The target is a DUF6916 domain-containing protein from Tistrella: MFENFTFETFAPHVGTEFHVRLPQGNLPLTLVSAQPGIQAMLTGQRRLGFSLIFRGPPQIYLPANSYDIAHPRLGLLKMMFICPVIAPVDPSTGRPAPGNHYEAIFN

The starting antibody Fv, with its heavy chain (HC) and light chain (LC) each numbered sequentially: VH: QVQLQESGPGLVKPSQTLSLTCSFSGFSLEEDFAGIGWIRQPSGKGLEWLAHIDAFDETNYNPSLKSRLTISKDTSKNQVSLKITSVTAADTAVYFCARVASSTFALDSWGQGTLVTVSS VL: DIQMTQSTSSLSASVGDRVTITCRASQSIGALLNWYQQKPGKAVKLLIYWASKLQSGVPSRFSGSGSGTDYTLTISSLQQEDFATYFCNQSLSVPLTFGQGTKLEIK

The predicted pose of the binder on its target:
């Protein structure tokens, strides 16, 4: 499944919620950015190299793991690996953005 | 308006299977990424979480009761059922169903509860 | 399993009093702590989630605080309708567990 995903699969859904399935419930994460790799941008190719940054509530911390993640338009995305990352700097304040942030890397 | 209502047999004999149904309205498990949980309260005692189920058939059971519990859903009827096998007097309680909120993991809407008595 | 302890089983108070109910977890629960109100013949009501966030429709006289293992529910000016039993609950992990309850009675 993930080998057929491209930057264009996710880019239209920046700003929308992705729901991580957990034993205690489903946790909404906001897709806050999608970044194509430099090679994909330079050559116009869309498959190789991109990353996603998700933001979740500060009260709930997800360890690095593979999760099943649901989205209203994309359906159930099984076994997506996400890893906690340092919050990106909010350009309007110069400080780390609030919330817990996670990255998914697609090679 | 979110509403949940429990229904059950009222009286069950020891060793039988207790069957409970939660009928809900005002939300969708799938569209709201919500779950339904079951909680019980023996007379004069605290609350005990039993199980919950979500839109994707992910089920979780209290380990102390897991071998006797089965939770299932009928999405076409907006119903969730709980079965407890081999009941004893210790299973006498008020049984509640509640919505498991996706954003908070709290039980944010509860039914009124249904009393089940296990008596020979 | 994470044990939740409410050391006070009952409290007596008068209308207008400030009331504090305590709850202790057997391990840190990362502020994933909820407070519920139970009245005879009524559905159980969520008051507070994430230790301190007020549920929609709950009067502002209710507040919650705490972190780590120690949490409190405060009613700043007790009203007639607040006489009930109050339960804390952790939602960090399954099985979800509740405190034994604190019954608030009219003096």

All structures and effects on binding here are a prediction model's best guesses, not measured results.

## Design 1: HC F105->W

Against the starting design, HC F105->W likely loses on binding. In CDR-H3, the phenylalanine rests against target L22, Q24, G25, N26, L27 and I60. The tryptophan variant cannot be placed reliably on the target, so perhaps the larger ring is hard to accommodate in this version of the antibody. The start remains the running best.

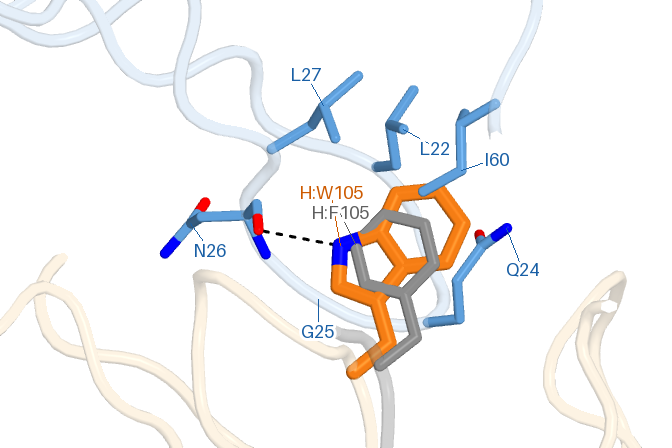
HC F105->W, with the old side chain in gray, the new one in orange, and target L22, Q24, G25, N26, L27 and I60 in blue. These views use one predicted model apiece and draw its polar contacts as dashes; the text counts only contacts that most of the models share.

## Design 2: HC F105->Y + LC A31->T

The HC F105->Y + LC A31->T variant is predicted to bind far more strongly than the running best. The tyrosine still lies against target G25, L27 and I60, and now hydrogen bonds to the backbone of N26 and, through its own backbone, to Q24. In CDR-L1, where alanine has no steady contact, threonine hydrogen bonds to the backbone of target Q59 and Y61. It also leans on Y61 and pairs with it backbone to backbone.

The antibody shifts as well. HC V100 meets target Q24, LC L32 meets target L22 and LC L92 meets target P63, while HC F33 lets go of target H19, N26 and A70. Hydroxyl groups plausibly suit the exposed backbone here, though neither mutation can be credited alone. Both carry forward.

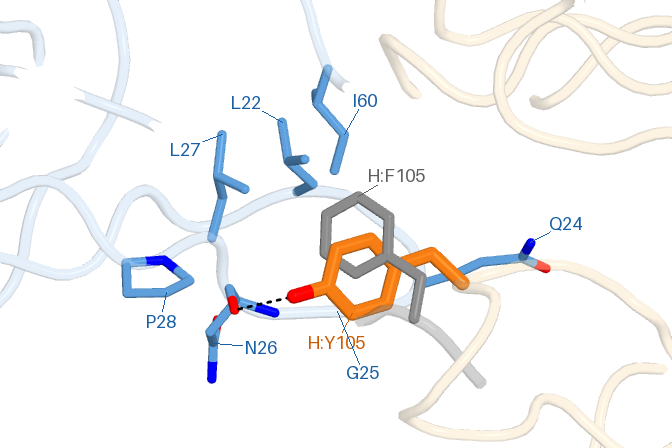
HC F105->Y beside target L22, Q24 through P28, and I60.

## Design 3: LC I29->W

With LC I29->W in place, predicted binding falls sharply. This CDR-L1 isoleucine only grazes target Y61 and P63, and the variant has no dependable bound structure. Residue 29 usually points inward to support the loop, so tryptophan may distort the stretch carrying LC T31. Isoleucine stays.

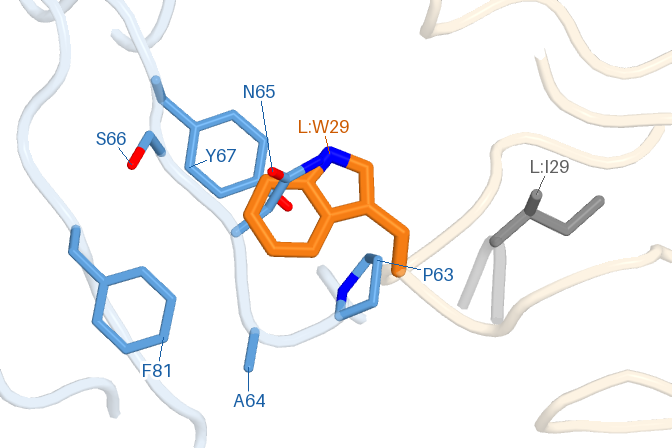
LC I29->W, overlaid on the earlier design's pose, near target P63 through Y67 and F81.

## Design 4: LC S28->K

LC S28->K likely leaves the antibody about as good a binder as the running best. Serine and lysine alike just brush target P63 from this spot in CDR-L1, so the added length and charge seem to find no partner. The mutation is not kept.

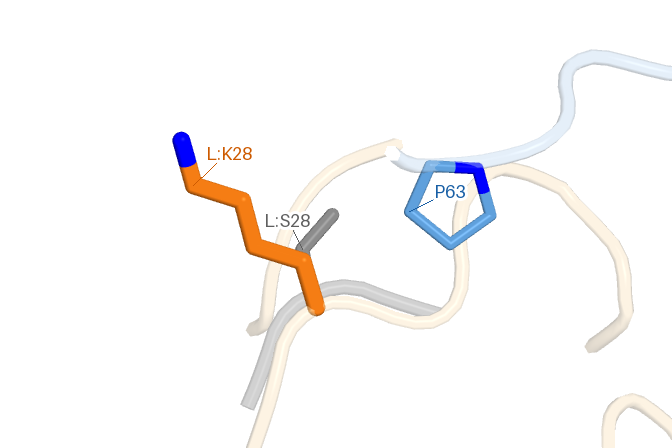
LC S28->K next to target P63.

## Design 5: HC H52->F + LC T31->V

The HC H52->F + LC T31->V variant is modelled as a much worse binder than the running best. HC H52, in CDR-H2, makes only slight contact with target P23, whereas LC T31 hydrogen bonds to the backbone of target Q59 and Y61. Valine has threonine's shape without its hydroxyl, which could explain the loss. But the variant's placement is uncertain, and the phenylalanine may also be responsible. Both are dropped.

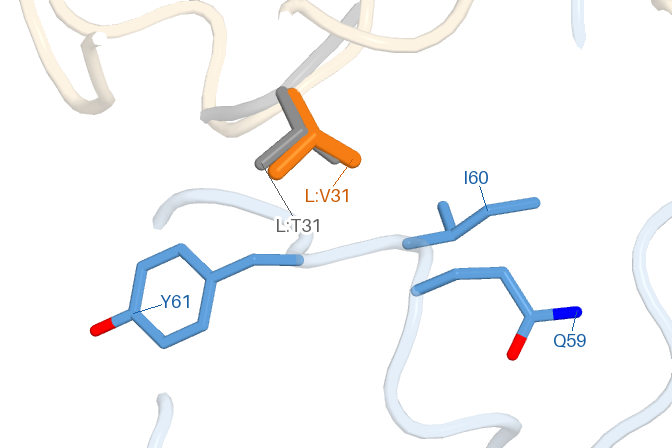
LC T31->V, overlaid on the earlier design's pose, with target Q59, I60 and Y61.

## Design 6: HC L107->I

Against the running best, HC L107->I likely loses on binding by a wide margin. Either side chain at this CDR-H3 position scarcely reaches target Q24, so the contacts do not explain the result. The running best is unchanged.

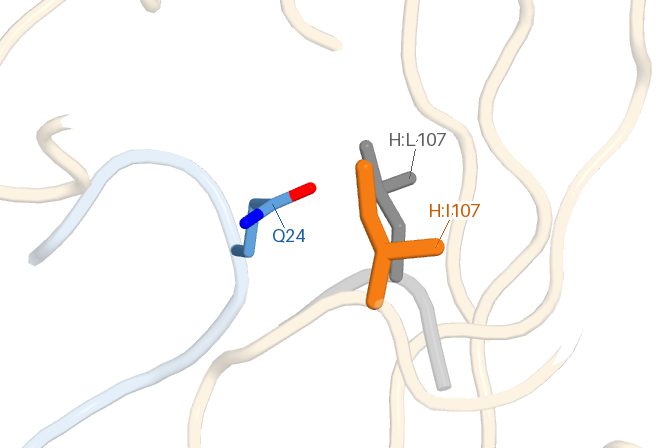
HC L107->I near target Q24.

## Design 7: HC Y105->W + LC L92->G

The HC Y105->W + LC L92->G variant is expected to bind far less strongly than the running best. Tryptophan removes the hydroxyl that reaches the backbone of target N26, and glycine removes the CDR-L3 side chain lying against target P63 and Y67. No clear binding arrangement emerges, and this pairing cannot separate the effects of the two. Neither carries forward.

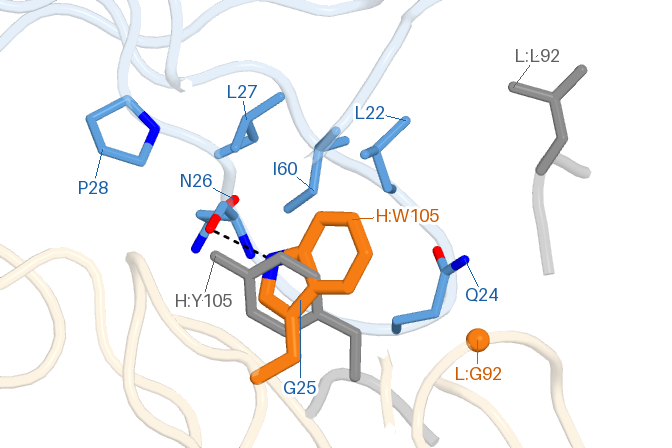
HC Y105->W + LC L92->G, with target L22, Q24 through P28, and I60.

## Design 8: HC E58->A + HC A106->R

With HC E58->A + HC A106->R in place, computed binding drops steeply. HC E58, in CDR-H2, forms a salt bridge with target R21 that alanine cannot make. HC A106, in CDR-H3, sits just within reach of target Q24, where arginine may be too bulky. Either could matter, and the model offers no trustworthy complex to inspect. Both are discarded.

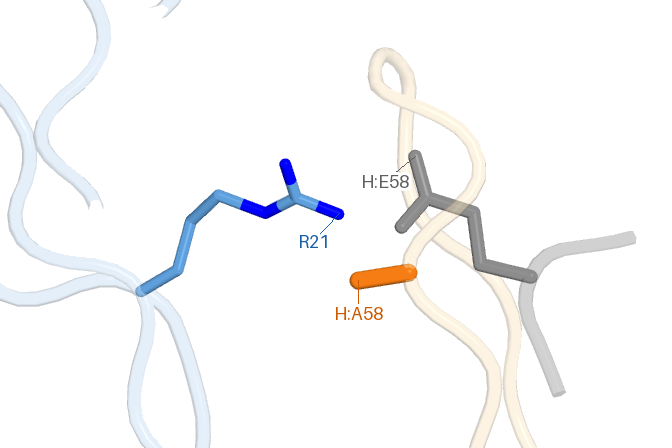
HC E58->A beside target R21.

## Design 9: LC L92->S

LC L92->S leaves the antibody a much weaker binder in the prediction. Leucine covers the rings of target P63 and Y67, while the serine variant does not dock convincingly. A sizeable nonpolar side chain seems to be needed here, which suggests that glycine alone could account for the loss in design 7. Leucine is retained.

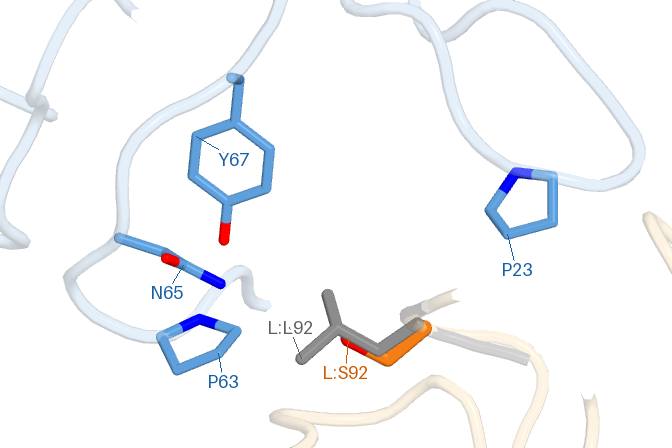
LC L92->S, overlaid on the earlier design's pose, with target P23, P63, N65 and Y67.

## Design 10: LC L32->F

The LC L32->F variant is predicted to be a far worse binder than the running best. This CDR-L1 leucine nestles against target L22, and with phenylalanine the antibody's position becomes uncertain. Both side chains are hydrophobic, so the trouble is probably the size or shape of the rigid ring. The mutation is set aside.

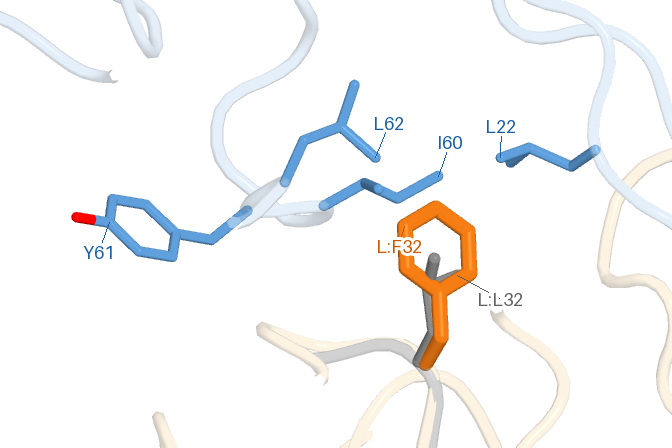
LC L32->F, overlaid on the earlier design's pose, among target L22, I60, Y61 and L62.

## Design 11: LC G30->M

Against the running best, LC G30->M likely loses heavily on binding. The glycine skims target Y61 and P63, and the variant's contacts cannot be read reliably. Methionine may crowd the target, or CDR-L1 may need glycine's flexibility to present the neighboring LC T31. Glycine stays.

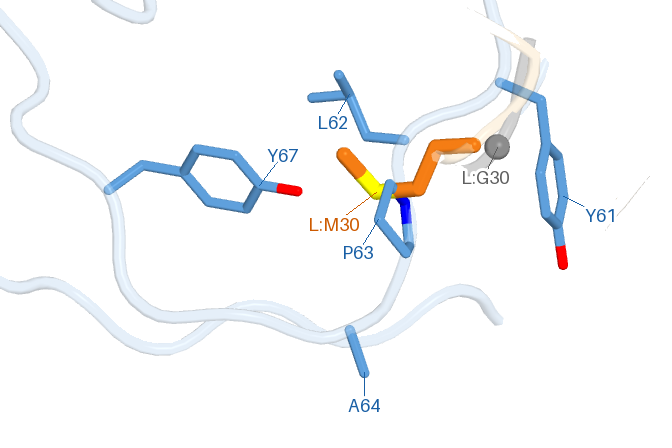
LC G30->M, overlaid on the earlier design's pose, near target Y61 through A64 and Y67.

## Design 12: HC N60->V + LC S93->W

The HC N60->V + LC S93->W variant is computed to bind less strongly than the running best. In CDR-H2, valine only brushes target P23, as asparagine does. In CDR-L3, tryptophan trades serine's faint touch on target P23 for packing against N65 and Y67, and LC S28 settles against target P63. These added contacts do not explain the decline, but they show that touching more of the target is no guarantee of improvement. Neither mutation is kept.

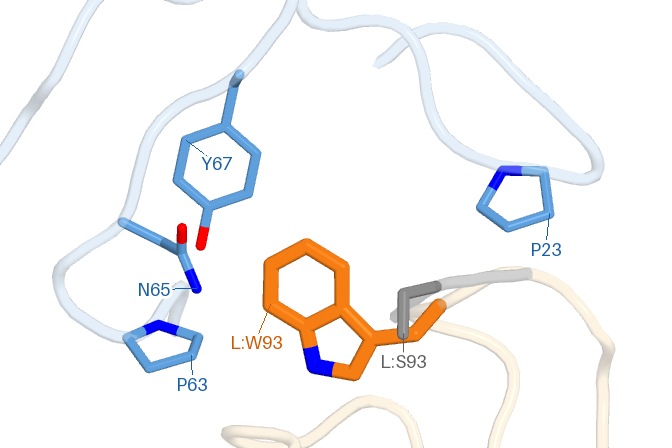
LC S93->W with target P23, P63, N65 and Y67.

## Design 13: HC N60->F

With HC N60->F in place, modelled binding falls a long way. Asparagine makes only glancing contact with target P23, yet the phenylalanine variant yields no credible complex. A small polar residue may suit this spot better than a hydrophobic one, a reading that also fits design 12. Asparagine remains.

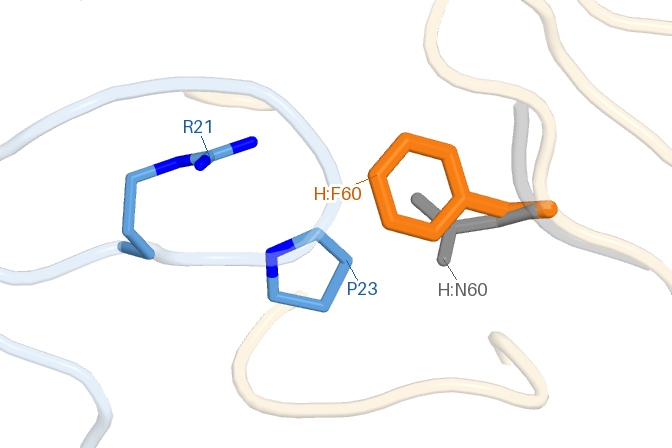
HC N60->F, overlaid on the earlier design's pose, beside target R21 and P23.

## Design 14: HC L107->G

HC L107->G likely leaves the antibody a stronger binder. Leucine hardly reaches target Q24, and glycine has no steady target contact at all. The gains appear elsewhere: HC W49 hydrogen bonds to target Q24, and HC Y105 comes to rest on target L22. Removing the side chain may let CDR-H3 settle in a way that leucine and the beta-branched isoleucine of design 6 do not allow. This becomes the running best.

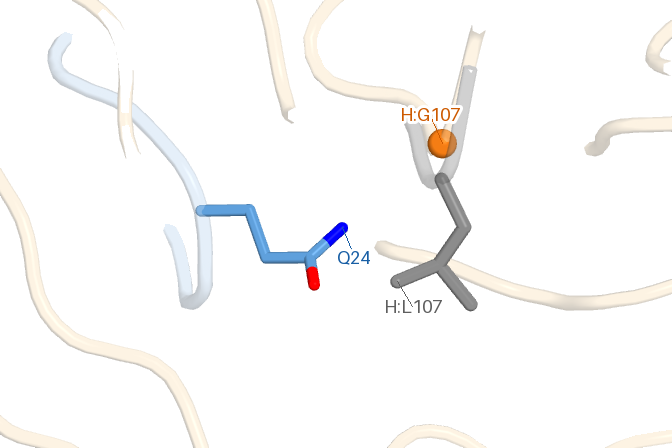
HC L107->G near target Q24.

## Design 15: HC Y105->W

The HC Y105->W variant is expected to be a better binder than the running best. Tryptophan gives up tyrosine's hydrogen bond to the backbone of target N26 but keeps the bond from its own backbone to target Q24. Its broader ring extends the packing from target L22, G25 and L27 to include Q24, N26 and I60. HC H52 gains a hydrogen bond to the backbone of target P23, while HC W49 loses its bond to target Q24.

The contrast with design 1 suggests that tryptophan depends on its surroundings, which now include LC T31 and HC G107, though which of them matters is unresolved. The mutation carries forward.

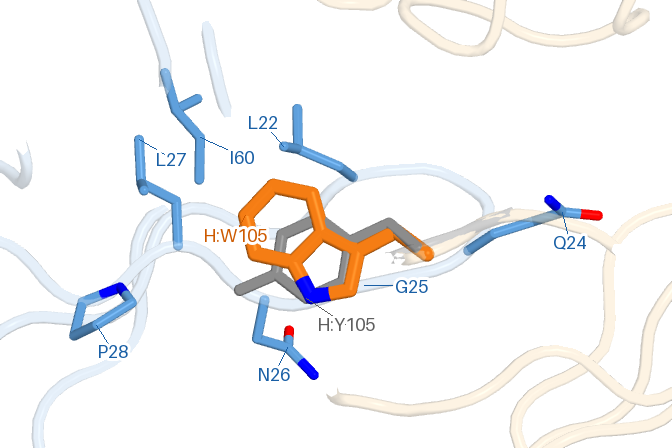
HC Y105->W against target L22, Q24 through P28, and I60.

## Design 16: HC V100->E

Against the running best, HC V100->E likely loses a great deal of binding. This CDR-H3 valine presses against target Q24, and the glutamate variant has no well-defined place on the target. The probable cost is burying a longer, charged side chain where a compact nonpolar one fits. Valine stays.

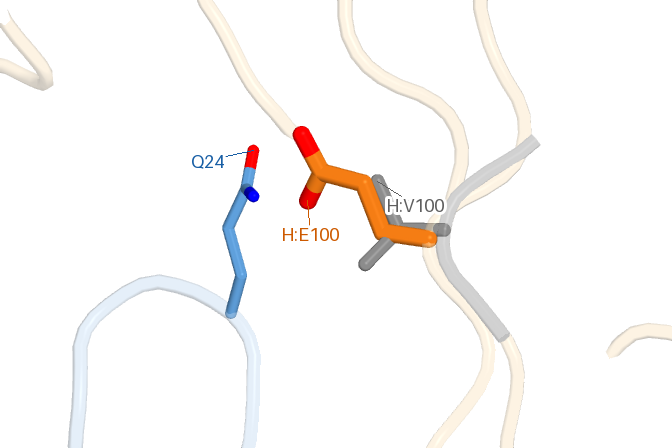
HC V100->E, overlaid on the earlier design's pose, beside target Q24.

## What this target wants

The best overall is design 15, which carries HC F105->W + HC L107->G + LC A31->T and is predicted to bind far better than the start, with a confidently modelled interface.

Its sequence is: VH: QVQLQESGPGLVKPSQTLSLTCSFSGFSLEEDFAGIGWIRQPSGKGLEWLAHIDAFDETNYNPSLKSRLTISKDTSKNQVSLKITSVTAADTAVYFCARVASSTWAGDSWGQGTLVTVSS VL: DIQMTQSTSSLSASVGDRVTITCRASQSIGTLLNWYQQKPGKAVKLLIYWASKLQSGVPSRFSGSGSGTDYTLTISSLQQEDFATYFCNQSLSVPLTFGQGTKLEIK

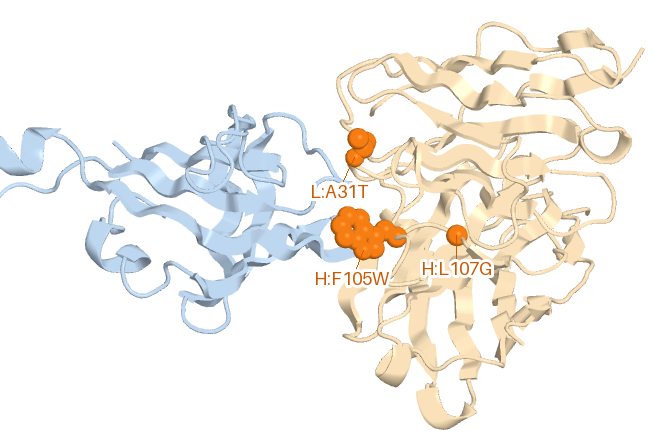
The whole final complex, with the target in pale blue, the antibody in pale orange and the side chains that differ from the start as orange spheres.

The predictions favor a binder that grips two stretches of the target, R21 to L27 and Q59 to P63. An aromatic ring at HC 105 bridges them, with tryptophan preferred when LC T31 and HC G107 are present. Around it, compact nonpolar side chains fit well: HC V100 on target Q24, LC L32 on target L22, LC L92 on target P63, and LC V94 and L96 around target P23. LC W50 covers target Q59 and I60.

The favored polar contacts go mostly to the target's backbone, from LC T31 to target Q59 and Y61, and from HC H52 and N60 to target P23. HC E58 adds a salt bridge to target R21. The case for LC T31, HC H52 and HC E58 rests on contacts and paired mutations, so their individual worth is less certain.

The predictions argue against extra bulk at LC 29, 30 and 32, a small residue at LC 92, a large hydrophobic one at HC 60 and a negative charge at HC 100. They also reward attention to residues that hardly meet the target: at HC 107, they favor glycine over leucine and strongly disfavor isoleucine.